The target is a SnoaL-like domain-containing protein from Actinomycetes, and the sequence used may represent just one domain of it. The site combines an alanine-rich helical face with neighbouring loops and a few strand residues, giving a largely nonpolar surface with scattered charges.

Target sequence: MTTRTPTVLDRYIGLADRAVHEEAALQELLALFAPGATVRIGPEPVRGREAVAAFYRAHFAALADSRHYWNTTVLEDGTLRAEWAAAARTADGGLMTVAGVEHARVDADGLIADLHNTFTRPPG

The binder was a 124-residue nanobody (VHH), which began as: QVQLVETGGGLVQPGGSLRLSCTASGFTFSNFSMNWVRQAPGKGLEWLSLIKGDGSIISYADSVKGRFTISRDNAKNTLYLQMNSLQPDDTAVYFCARITLDTSSGYPRPTFHWGQGTQVTVSS

Co-folded model of the target and the binder:
Amino acid sequence: MTTRTPTVLDRYIGLADRAVHEEAALQELLALFAPGATVRIGPEPVRGREAVAAFYRAHFAALADSRHYWNTTVLEDGTLRAEWAAAARTADGGLMTVAGVEHARVDADGLIADLHNTFTRPPG
Amino acid sequence: QVQLVETGGGLVQPGGSLRLSCTASGFTFSNFSMNWVRQAPGKGLEWLSLIKGDGSIISYADSVKGRFTISRDNAKNTLYLQMNSLQPDDTAVYFCARITLDTSSGYPRPTFHWGQGTQVTVSS
């Protein structure tokens, strides 16, 4: 469900399902990141515009479809927090479900400088 | 059982062209994104290009953009790389790679599965 006042984190999650299928949506999603952004989905962080783009291209290319639902909160220090859950189909036709909490730090230009996900339900 | 077999490498003069092929078996080829990567002598792997299973997204590394063209024939389970304007720096073993989403570590990790490779040598 969308929030009343969308944040850049809302735009990021909201683009994910389209980015599986559309180059334009992938480019919109990548444009939300600062040039030096750090993304941590697994144990190893991905840093910088080129590496972040490569990570997301590979990630979305491995999926056949997905659907996300989420809620966002702005924390006292300005960090954006989202609880999220998704179902996805992998290329082999498998179904996976996954859930987590994402935190995004936003720079002075309104771009995501740091994105850190913690899984509350690992993909399975 | 999953097999990727690259062919079409060889010796070519600077400015020349080659067309690489990759024949896939043991999986539903049209469902999977496919990639070309290369490894030059003494160097790490360099990603070159990606094409989604239905061809909806195609991308290239800057180093080959405009000179290389990725394509696929899903009826023949074959991936292609047309390489034009070859230069000595293009000398490498070229691999085709299937991208999958590995979730065994508790987070989604895009992974590549590649064939044995085919040698391309650009030499005057």
């Amino acid at each position: 469900m969308t929030t009343r006042t969308p944040t850049v984190l809302d735009r990021y999650i909201g683009l994910a399902d389209r980015a599986v299928h559309e180059e334009a949506a992938l480019q919109e999603l990548l444009a939300l990141f600062a040039p030096g952004a750090t993304v941590r989905i697994g144990p190893e962080p991905v840093r910088g515009r080129e590496a972040v783009a490569a990570f997301y291209r590979a990630h979305f290319a491995a999926l056949a479809d997905s659907r996300h639902y989420w809620n966002t909160t702005v924390l006292e220090d300005g960090t954006l927090r989202a609880e999220w859950a998704a179902a996805a189909r992998t290329a082999d036709g498998g179904l996976m479900t996954v859930a987590g909490v994402e935190h995004a730090r936003v720079d002075a230009d309104g771009l995501i400088a740091d994105l850190h996900n913690t899984f509350t339900r690992p993909p399975g | 059982q999953v097999q990727l077999v690259e062919t079409g490498g060889g010796l070519v003069q600077p400015g020349g062209s080659l067309r690489l092929s990759c024949t896939a078996s043991g999986f539903t080829f049209s469902n999977f994104s496919m990639n070309w990567v290369r490894q030059a002598p003494g160097k790490g792997l360099e990603w070159l290009s990606l094409i989604k299973g239905d061809g909806s997204i195609i991308s290239y590394a800057d180093s080959v953009k405009g000179r290389f063209t990725i394509s696929r024939d899903n009826a023949k389970n074959t991936l292609y790389l047309q390489m034009n304007s070859l230069q000595p720096d293009d000398t490498a073993v070229y691999f085709c790679a299937r991208i999958t989403l590995d979730t065994s570590s508790g987070y989604p990790r895009p992974t590549f599965h590649w064939g044995q490779g085919t040698q391309v040598t650009v030499s005057s």

All structures and effects on binding described here were computed, and none was measured. Residues are numbered sequentially along each chain, without an antibody numbering scheme. Each variant was made from, and compared with, the best design at that point, called the parent sequence.

## Variant 1: N31R/P110A

The double mutation N31R/P110A ranked far lower than the starting design. In CDR1, Asn31 had hydrogen-bonded to the backbone of target Ala91, while Pro110 in CDR3 had rested against Ala58 and His59 on the target helix. The variant could not be placed reliably on the target, so its new contacts were unknown. Losing either the hydrogen bond or the rigid proline ring could have been responsible.

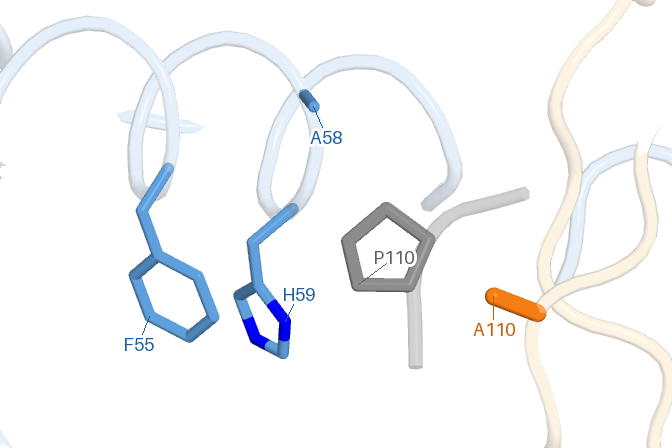
P110A, with the variant overlaid on the parent pose, showing the old side chain in gray, the new one in orange and target Phe55, Ala58 and His59 in blue. Here and below, any dashes link polar atoms that lie close in one sampled model; the text follows the consensus of the predictions, so the two can differ.

## Variant 2: Y107W

With Y107W, computed binding went down sharply. Tyr107 in CDR3 had lain against target Gly42, Pro43 and Phe119, and no dependable pose emerged with tryptophan there. Both rings suit such a nonpolar patch, but the larger indole may have been hard to accommodate in the loop as it then stood.

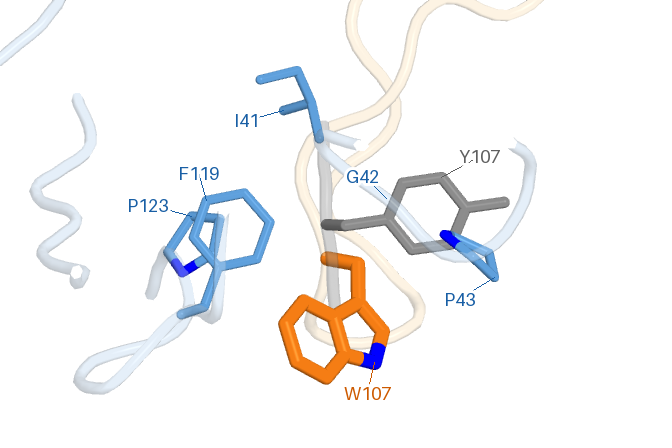
Y107W beside target Ile41, Gly42, Pro43, Phe119 and Pro123.

## Variant 3: K52W

K52W, in CDR2, was predicted to be strongly deleterious. Lys52 had donated a hydrogen bond to the backbone of target Val20 and leaned on Ala61. The variant's binding mode was uncertain, but a rigid ring probably could not reach that carbonyl as the slender, flexible lysine did.

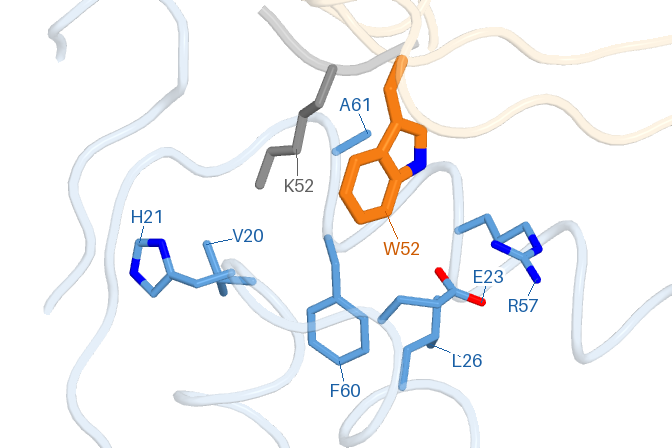
K52W among target residues including Val20, His21, Phe60 and Ala61.

## Variant 4: F32Y/P110A

F32Y/P110A made the nanobody much less likely to bind, by the model. Phe32 in CDR1 had covered target Ala91 and Asp92, and binder Pro110 had met the helix at Ala58 and His59. No convincing complex replaced that arrangement. Two poor variants now shared P110A, which cast suspicion on it, although neither separated it from its companion mutation.

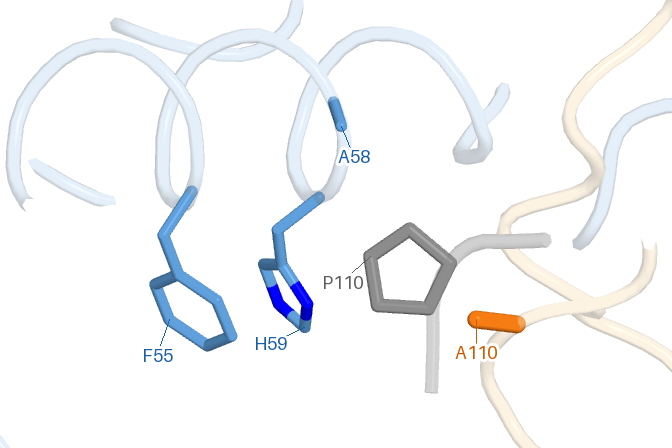
P110A superimposed on the parent pose, near target Phe55, Ala58 and His59.

## Variant 5: S59E

Predicted binding was greatly reduced by S59E. Ser59 in CDR2 had sat against target Arg57, so a glutamate might have been expected to form a salt bridge, yet the variant found no settled position. The longer side chain may have crowded the spot, and the target's Glu23 could have repelled its charge.

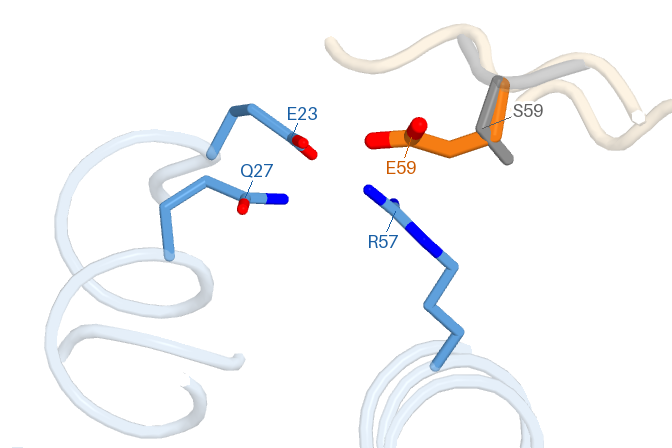
S59E overlaid on the parent pose, with target Glu23, Gln27 and Arg57.

## Variant 6: G106Y

The CDR3 mutation G106Y ranked far below the parent sequence. Gly106 had only grazed target Phe119, Pro122 and Pro123, and the tyrosine variant gave no trustworthy pose. Sparse contact need not mean spare room: glycine may have allowed a backbone shape or close approach that a side chain prevented.

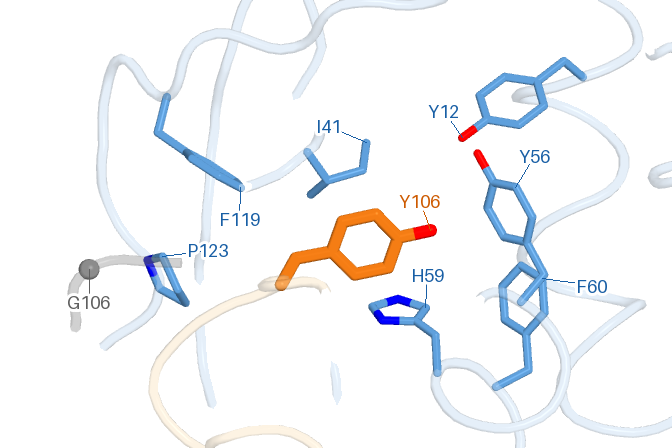
G106Y laid onto the parent pose, among target residues including Ile41, His59, Phe60 and Phe119.

## Variant 7: F112H

F112H improved predicted binding. Phe112 in CDR3 had made no persistent contact with the target, and His112 merely brushed target Ala58. So light a contact does not explain the gain, though a smaller, more polar ring may have suited the base of the loop. The mutation was carried forward into the parent sequence.

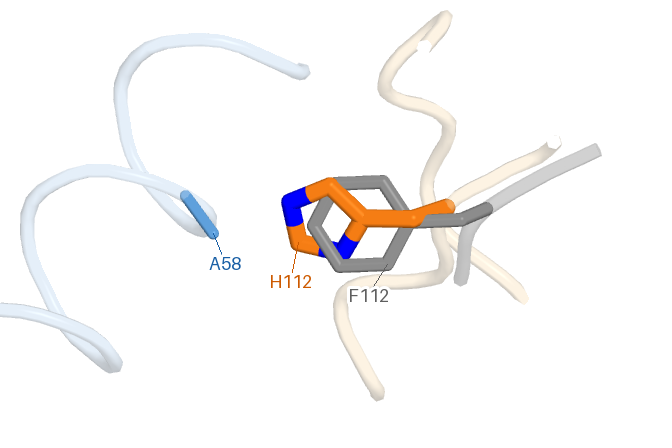
F112H next to target Ala58.

## Variant 8: G106T

Computed binding fell steeply when G106T was added to the new parent sequence. Glycine's glancing contacts with target Phe119, Pro122 and Pro123, seen earlier, gave way to an unresolved binding mode. Since a modest threonine and a bulky tyrosine had both fared badly, the loop probably depended on glycine's flexibility or minimal size.

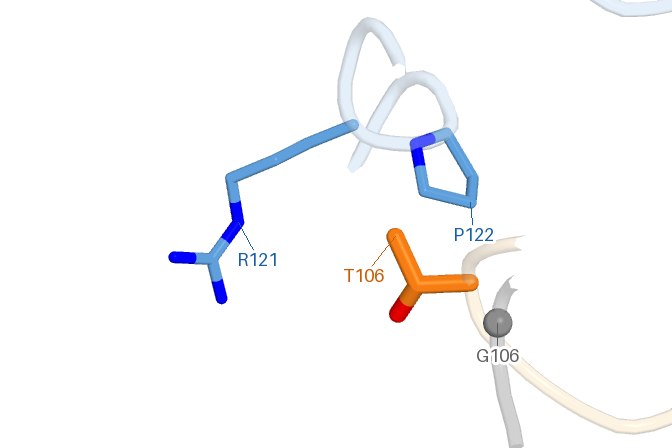
G106T with target Arg121 and Pro122.

## Variant 9: T103I/Y107W

The pair T103I/Y107W ranked higher than the parent sequence. In CDR3, Ile103 lay against target Pro123 as threonine had, but offered it a wholly nonpolar side chain. Trp107 retained tyrosine's contacts with target Gly42, Pro43 and Phe119 and extended to Ile41 and Phe55, plausibly burying more hydrophobic surface.

Y107W alone had been strongly deleterious in the prediction, so its effect seemed to depend on context. Ile103, the previously acquired His112, or both may have helped the loop seat the indole. Neither new mutation could be credited separately, and both were kept.

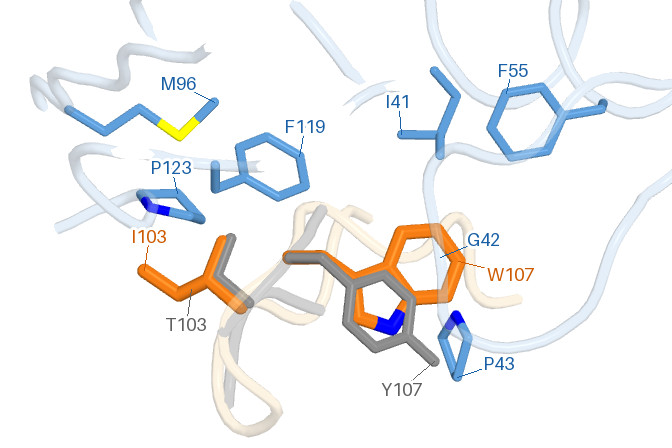
T103I and Y107W with target Ile41, Gly42, Pro43, Phe55, Met96, Phe119 and Pro123.

## Variant 10: I103V/P110S

By the model, I103V/P110S was far less likely to bind. Binder Ile103 had touched target Pro123, and binder Pro110 by now spanned Phe55, Ala58 and His59 of the helix. The variant had no reliable placement. Valine removed just one carbon, whereas serine exchanged a rigid nonpolar ring for a flexible polar residue, making P110S the likelier, though unproven, cause.

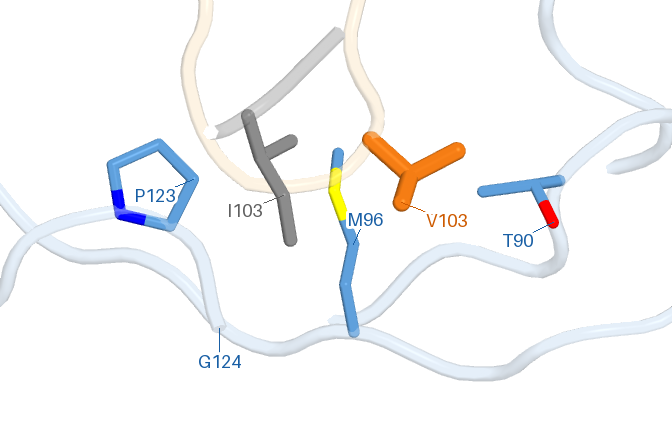
I103V near target Thr90, Met96, Pro123 and Gly124.

## Variant 11: P110E

On its own, P110E greatly reduced predicted binding. The proline's fit against target Phe55, Ala58 and His59 was lost, with no credible pose in its place. This isolated position 110 and agreed with the paired alanine and serine mutations. Proline probably both shaped CDR3 and supplied a compact surface for the helix, while glutamate may have added the cost of burying a charge.

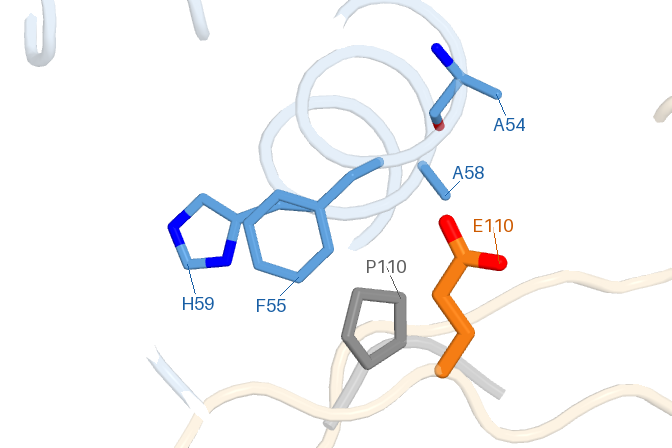
P110E superimposed on the parent pose, beside target Ala54, Phe55, Ala58 and His59.

## Variant 12: F32L/L101Y

F32L/L101Y was predicted to be highly deleterious. Binder Phe32 had contacted target Ala91, and Leu101 in CDR3 had nestled among target His59, Ala62 and Leu63. The new contacts could not be established. Tyrosine may have been too large or polar for the helical face, or leucine a poor substitute for the CDR1 ring, and the pair did not distinguish these possibilities.

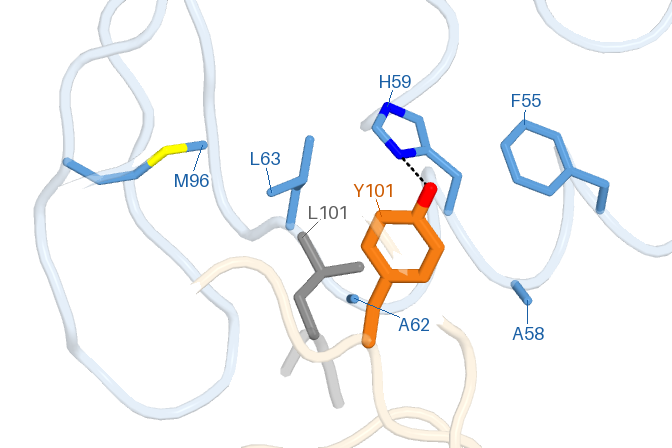
L101Y among target residues including His59, Ala62, Leu63 and Met96.

## Variant 13: S59N

S59N sent computed binding down by a wide margin. In this parent sequence, Ser59 hydrogen-bonded to target Arg57 and sat against Glu23, whereas the asparagine variant lacked a well-defined pose. A neutral replacement had now failed as well as an acidic one, suggesting that serine's size and hydroxyl geometry mattered more than charge.

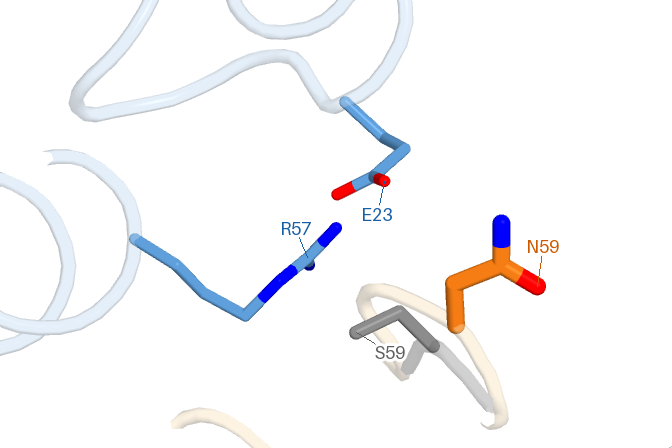
S59N laid onto the parent pose, with target Glu23 and Arg57.

## Variant 14: N31R

N31R, this time alone, was predicted to be beneficial. Asn31's hydrogen bond to the backbone of target Ala91 was exchanged for arginine packing along Ala91 and Asp92. A positive charge near that aspartate may have helped, although no salt bridge was identified. The result also pointed to P110A as the trouble in variant 1, with the caveat that the background had changed. Arg31 joined the parent sequence.

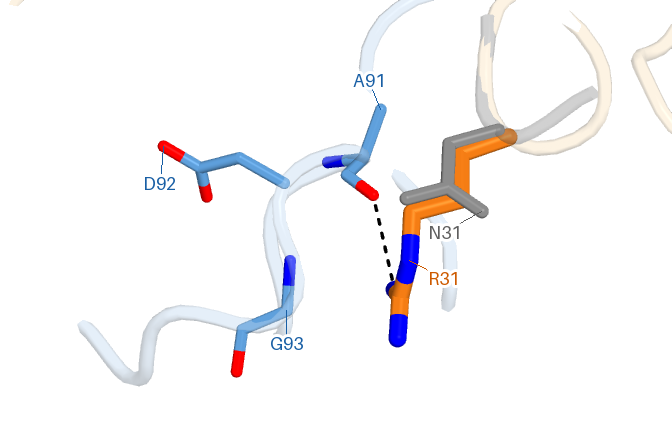
N31R beside target Ala91, Asp92 and Gly93.

## Variant 15: K52H

The K52H variant ranked much lower. Binder Lys52 had been bridging the backbones of target Val20 and Leu63 through hydrogen bonds, and with histidine the complex was no longer well defined. As with tryptophan, a ring seemed unable to replace a charged amine at the end of a long, flexible chain.

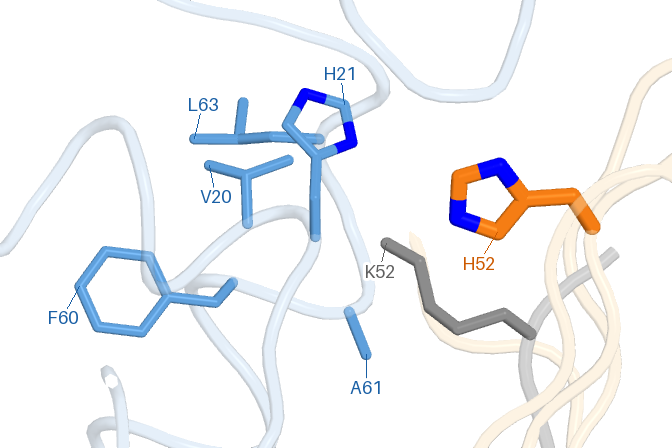
K52H with target Val20, His21, Phe60, Ala61 and Leu63.

## Variant 16: R31W

R31W reduced predicted binding, though less severely than the other losses. Binder Arg31 had lain along target Ala91 and Asp92, whereas Trp31 kept only the Asp92 contact. Both asparagine and arginine had engaged Ala91, so this loop may prefer a polar side chain able to follow its surface. Arginine was retained.

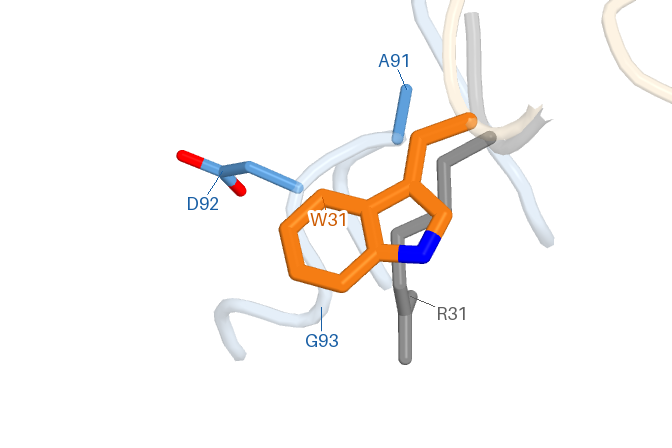
R31W near target Ala91, Asp92 and Gly93.

## The resulting design

The best design was variant 14, which carried N31R/T103I/Y107W/F112H. It ranked far higher than the starting nanobody, and its interface was predicted with confidence.

Final sequence: QVQLVETGGGLVQPGGSLRLSCTASGFTFSRFSMNWVRQAPGKGLEWLSLIKGDGSIISYADSVKGRFTISRDNAKNTLYLQMNSLQPDDTAVYFCARITLDISSGWPRPTHHWGQGTQVTVSS

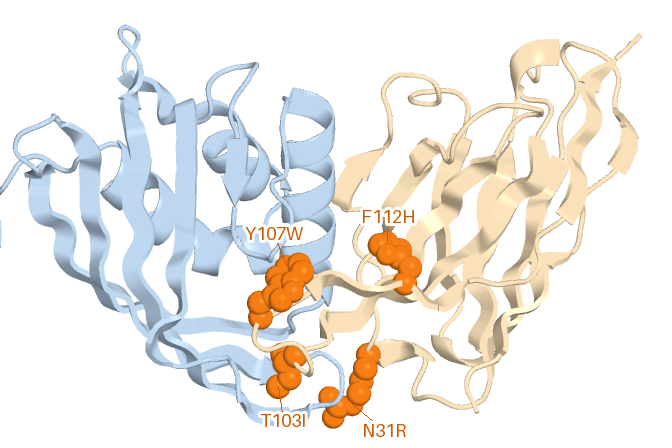
The whole final complex, with the target in pale blue, the binder in pale orange and the side chains changed by N31R/T103I/Y107W/F112H as orange spheres.

## What this target wants from a binder

The predictions favored a largely nonpolar CDR3. Binder Ile99, Leu101 and Pro110 covered the target stretch from Phe55 to Leu63, Ile103 and Pro108 met target Pro123, and Trp107 lay against the target's Ile41 to Pro43 loop, Phe55 and Phe119. That tryptophan was favored only alongside Ile103 and His112. Glycine at 106 and histidine at 112 were preferred despite making little contact.

Around this core, the model favored well-placed polar groups on the binder: Lys52 for the backbones of target Val20 and Leu63, a small Ser59 for Arg57, and Arg31, next to Phe32, for the Ala91 and Asp92 loop. Binder Ser33, Trp47 and Leu50 also contacted the helix but were never varied.

The changes to avoid, by these predictions, were replacing Pro110, adding a side chain at 106, enlarging Ser59, and putting an aromatic ring at 52 or tryptophan at 31. F32L/L101Y was disfavored as a pair, with the share of each mutation unresolved.